# Edits to a minibinder against stringent starvation protein B

The surface covered by this minibinder lies on stringent starvation protein B from Cytomitobacter and consists mostly of β-strands, bordered by loops. The starting design met it with helix 2 and the loop just before that helix. All structures and effects described here were computed, and none was measured.

Target sequence, possibly a single domain: MQDYKKKLQEYLRLMVKDILRDITRSGLHGEQHFYIAFSTQHPNVLIPPEFKEKYPTSMTIVLQNDFENLQVFHQGFSVDLSFSGIKNKVSIPFNALTYITDPSVNFSLEFSPDLEEIKTEDDCEIKDNLIYFPSKNPYSAS

Starting binder sequence: SKEAEKILRQALESVRKGKSVPIVRAYVEYVFQNFGIKDKKTRKILKEIIKEAEKRGKYELARYFKKILEESQ

Each step made one edit to the template, the best design up to that point, and was compared with it.

## The contact face of helix 2

The first step was E29R. Binder E29, in helix 2, had formed a hydrogen bond with target Y99. Predicted affinity decreased relative to the template. The variant could not be placed reliably on the target, perhaps because arginine cannot accept a hydrogen bond from the tyrosine hydroxyl as a carboxylate can.

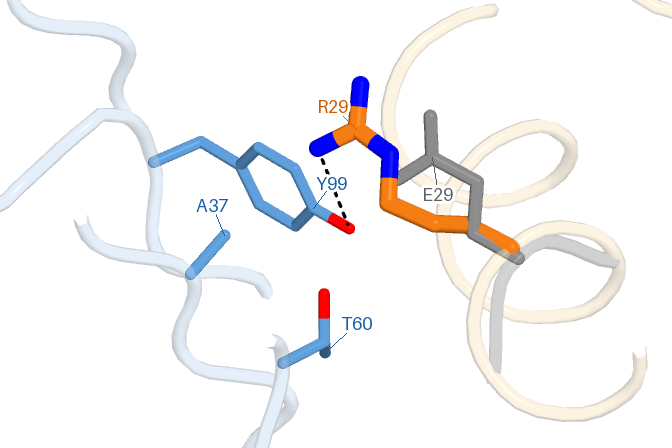
E29R near target A37, T60 and Y99, with the old side chain in gray, the new one in orange and target residues in blue. Throughout, dashed lines are the polar contacts of just the one model drawn; the text goes by what most predictions agree on, which may be fewer bonds.

I23V shortened a helix 2 residue that rested against target T101, P103 and N106. Modelled binding was about the same. Valine kept these partners, with small contact shifts elsewhere, suggesting that a branched hydrophobic group one carbon smaller sufficed.

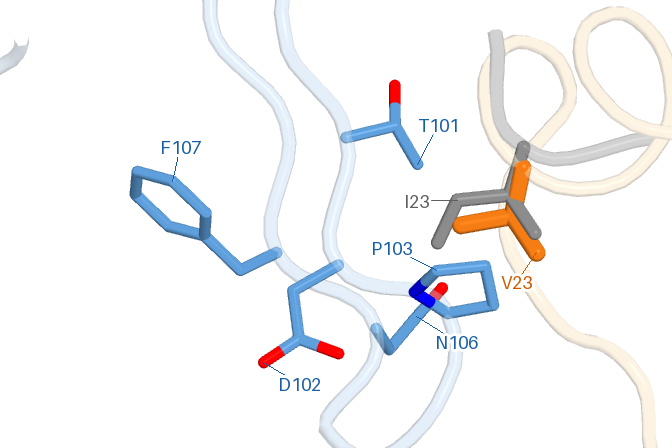
I23V near target T101, P103 and N106.

Y30M replaced a ring lying against target strand residues Y35 and V62. The binder's predicted hold loosened. No dependable binding mode emerged; a flexible chain may be a poor substitute for a broad aromatic face.

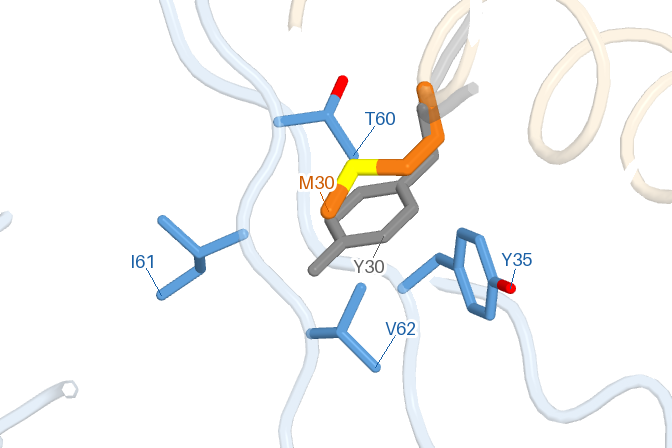
Y30M near target Y35, T60 and V62.

Q33D altered a residue farther along the helix, which touched target Y55 and T60 and hydrogen-bonded to the T60 backbone and, through its own backbone, to Y55. The edit was a predicted loss for binding. The complex became uncertain, possibly because aspartate is shorter and lacks the amide's hydrogen-bond donor.

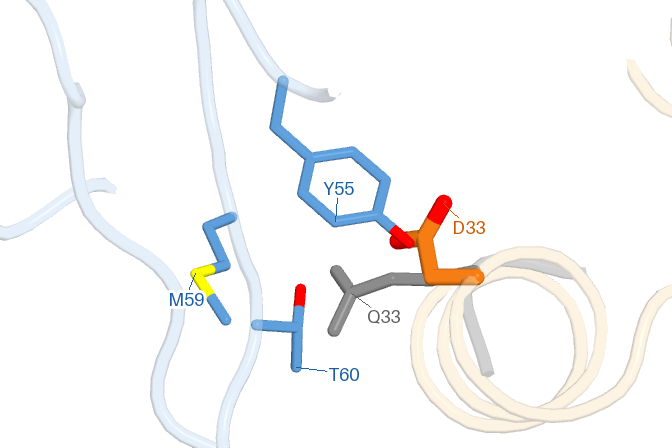
Q33D, laid onto the earlier design's pose, near target Y55, M59 and T60.

## Beside the target's P103 loop

K19L changed a binder loop residue that contacted target N106 and hydrogen-bonded to the backbone of P103. Computed affinity stood roughly level with the template's. Leucine kept the N106 contact without the hydrogen bond, which therefore seemed dispensable.

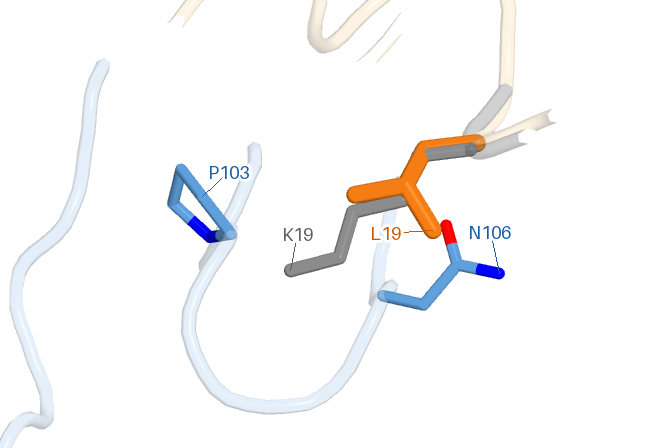
K19L near target P103 and N106.

Y27H put a smaller ring in place of a helix 2 tyrosine that leaned on target Y35 and P103. The binder was predicted to engage the target much as before. Histidine retained both contacts, so a flat aromatic ring may have mattered more than the hydroxyl.

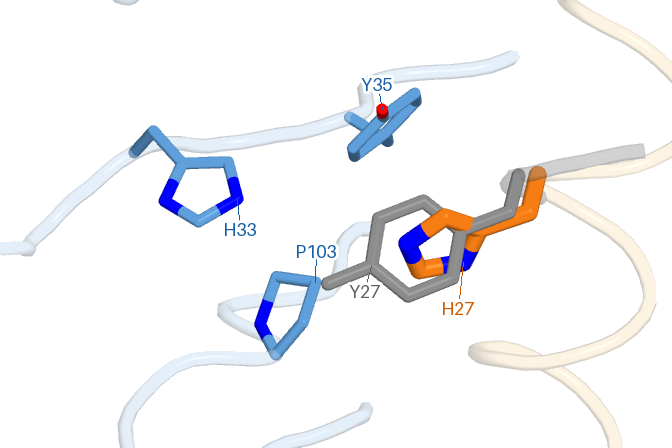
Y27H near target H33, Y35 and P103.

K19M returned to the lysine that met target N106 and the P103 backbone. Predicted affinity increased, and the variant became the template. Like leucine, methionine touched only N106. Its unbranched, flexible chain may have fitted better, but the contacts did not explain the difference.

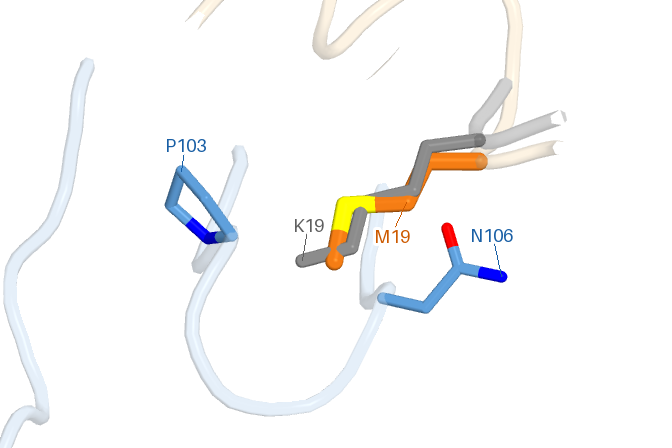
K19M near target P103 and N106.

## Over target Y35 and T60

Y30E introduced a charge where the template's tyrosine covered target Y35, T60 and V62. Modelled binding was weaker. The binder's position became unclear, plausibly because a carboxylate offers little ring-like packing and is costly to bury on a largely nonpolar patch.

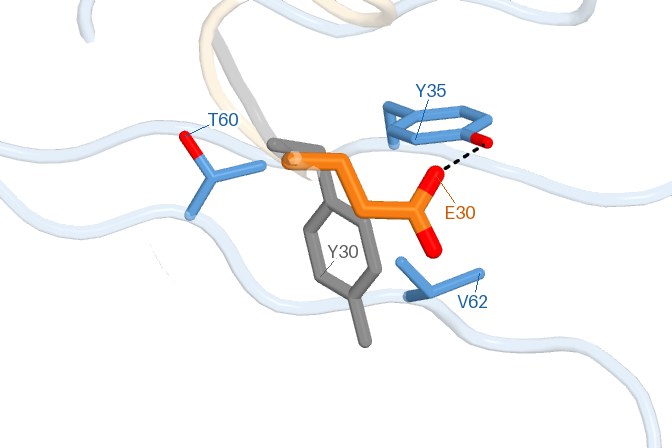
Y30E near target Y35, T60 and V62.

Q33H exchanged the glutamine that lay against target Y55 and T60 and bonded to the T60 backbone. The predicted hold loosened greatly. No trustworthy arrangement was found. Although histidine can form hydrogen bonds, its rigid ring probably could not reproduce the amide's reach and orientation.

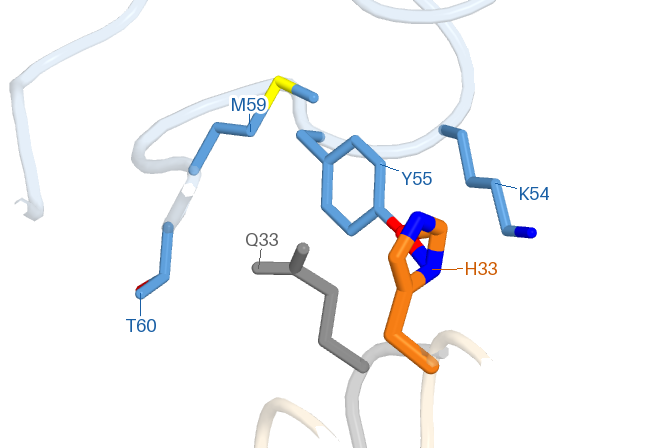
Q33H near target K54, Y55 and T60.

Q33M tested a nonpolar chain of similar length at the same Y55 and T60 contact. It was a computed loss for binding. Again the docking was uncertain, suggesting that length without the amide's bond to the target backbone was insufficient.

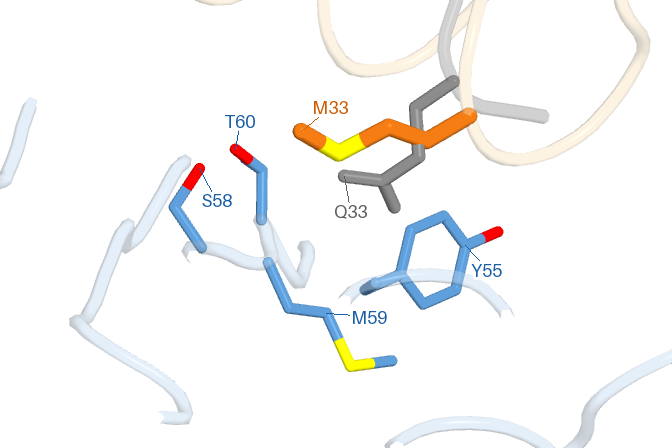
Q33M near target Y55, M59 and T60.

Y27A removed the ring that contacted target Y35 and P103. Expected affinity fell below the template's. The complex was poorly defined, and a methyl group was probably too small to span the two residues.

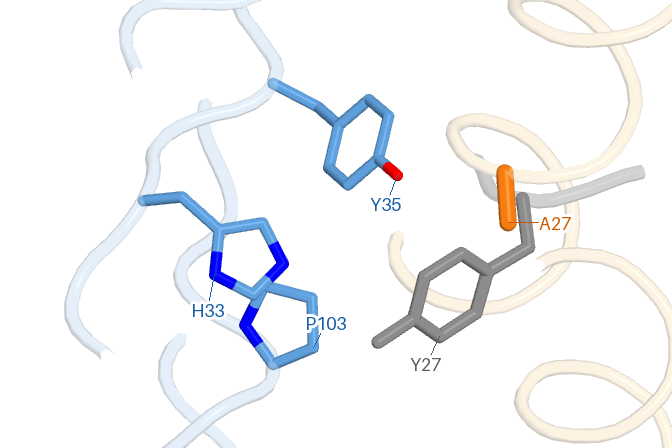
Y27A near target H33, Y35 and P103.

Y27N placed a small amide at that same contact with Y35 and P103. The binder was predicted to bind less readily. It had no reliable placement. Since histidine had been tolerated, the likely problem was the missing ring more than polarity itself.

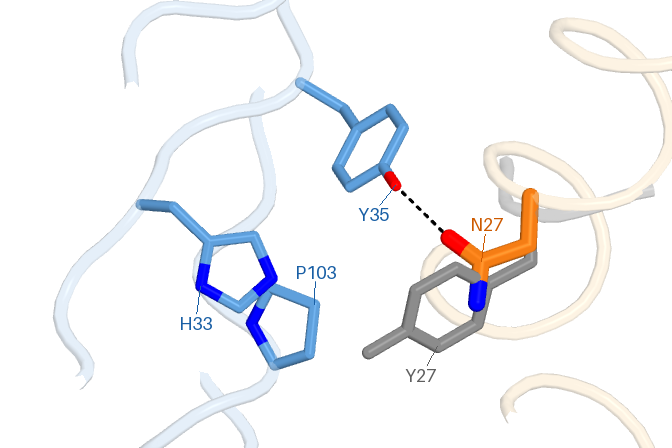
Y27N near target H33, Y35 and P103.

Y30I put a β-branched residue in place of the tyrosine over target Y35, T60 and V62. Predicted affinity decreased sharply. The model gave no convincing complex. Together with methionine, isoleucine suggested that hydrophobicity could not replace the tyrosine's size and flat shape.

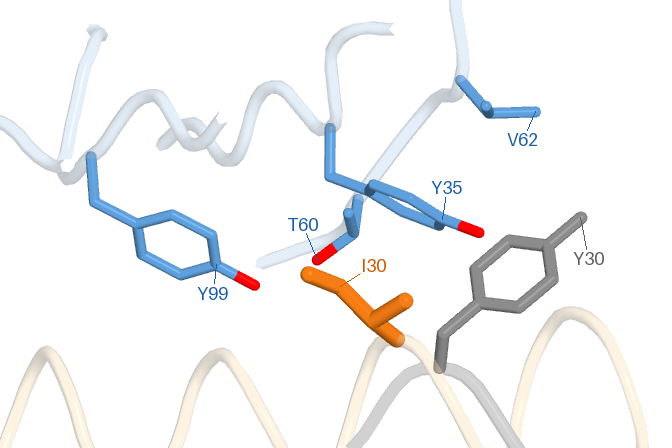
Y30I near target Y35, T60 and V62.

## The two ends of the helix 2 contact

I23A trimmed the side chain nestled against target T101, P103 and N106. Modelled binding was much weaker. The binder found no well-defined position, presumably because alanine left empty a space that valine could still fill.

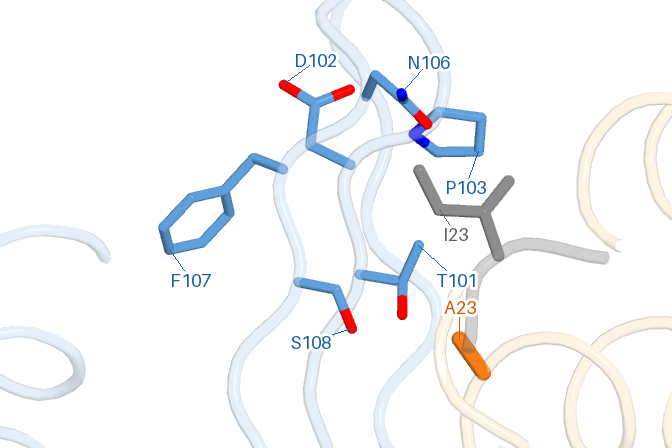
I23A near target T101, P103 and N106.

P22I replaced a proline near the start of helix 2 that touched target strand residues S108 and E110. The predicted hold tightened greatly, and the edit joined K19M in the template. Isoleucine kept both contacts and also reached target Y99, while binder M19 gained contact with P103. The larger hydrophobic side chain probably covered the strands more fully and may have helped seat the neighbouring loop.

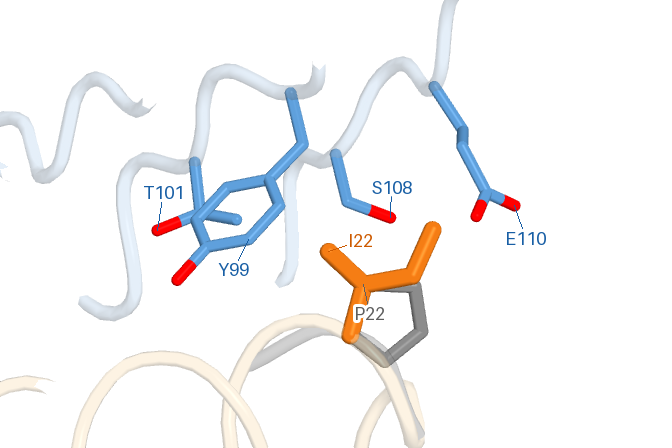
P22I near target Y99, T101, S108 and E110.

N34E changed a residue at the other end of the contact, which only grazed target Y55. It was a predicted gain for binding and was carried forward. Glutamate brushed Y55 and F83, contacts too slight to explain the gain. Its greater helix propensity may have contributed.

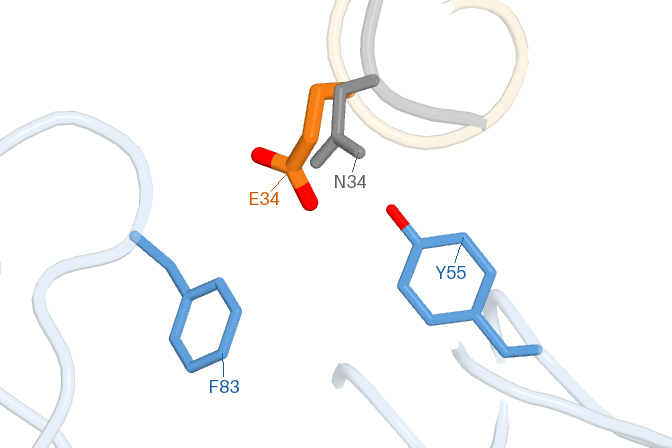
N34E near target Y55 and F83.

## Around target Y99 and T101

E29D shortened the acidic side chain that hydrogen-bonded to target Y99. Computed affinity remained about level, and the template was retained. Aspartate preserved the bond. Taken with the arginine result, this suggested that the carboxylate mattered more than its exact reach.

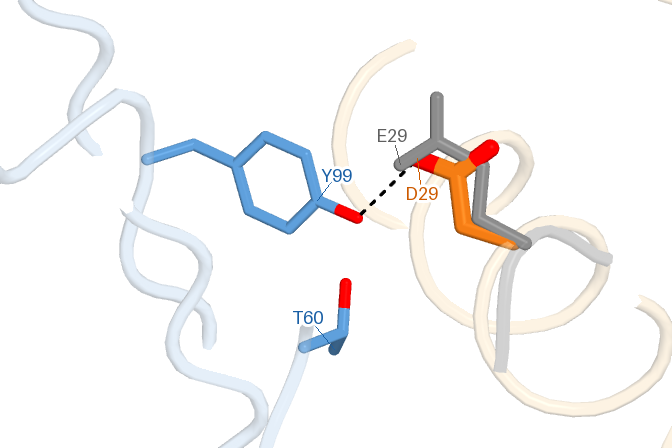
E29D near target T60 and Y99.

I23H introduced a polar ring where isoleucine met target T101, P103 and N106. The binder was predicted to bind far less readily. Histidine touched only P103, and its shape and polarity probably suited this site poorly compared with isoleucine or valine.

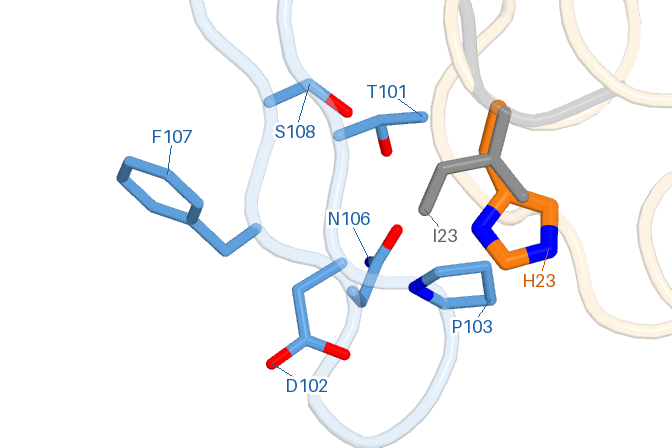
I23H near target T101, P103 and N106.

## The complex and the target's preferences

The best design overall was K19M/P22I/N34E. It was predicted to bind far better than the starting design, with a confidently modelled interface.

Final binder sequence: SKEAEKILRQALESVRKGMSVIIVRAYVEYVFQEFGIKDKKTRKILKEIIKEAEKRGKYELARYFKKILEESQ

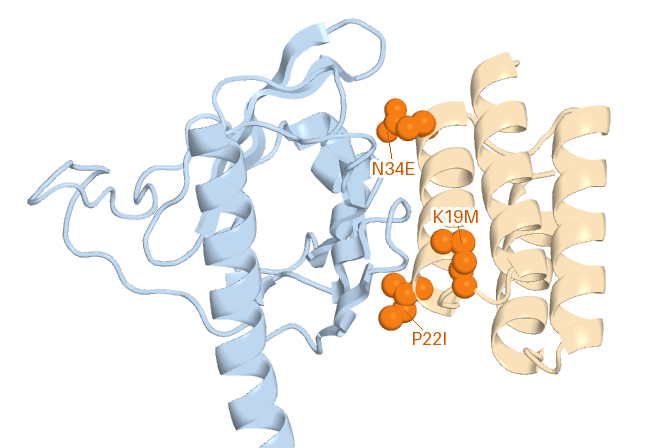
The whole final complex, with the target in pale blue, the binder in pale orange and side chains that differ from the start as orange spheres.

The predictions favored branched hydrophobic side chains near the start of binder helix 2: isoleucine at 22, over target Y99, T101, S108 and E110, and isoleucine or valine at 23, against T101, P103 and N106. Around target Y35, they favored rings, with tyrosine or histidine at binder position 27 and tyrosine at 30.

The preferred polar groups were a carboxylate at binder position 29 for target Y99 and glutamine at 33 for the T60 backbone. At the edges, methionine at 19 and glutamate at 34 improved predicted binding for less clear reasons. Binder S20 hydrogen-bonded to N106 and S108, R25 formed a salt bridge with E110, and A26 sat against Y35 and Y99, but these positions were not varied.

The predictions argued against alanine or histidine at 23, ring removal at 27 or 30, arginine at 29, and every replacement tried for glutamine at 33.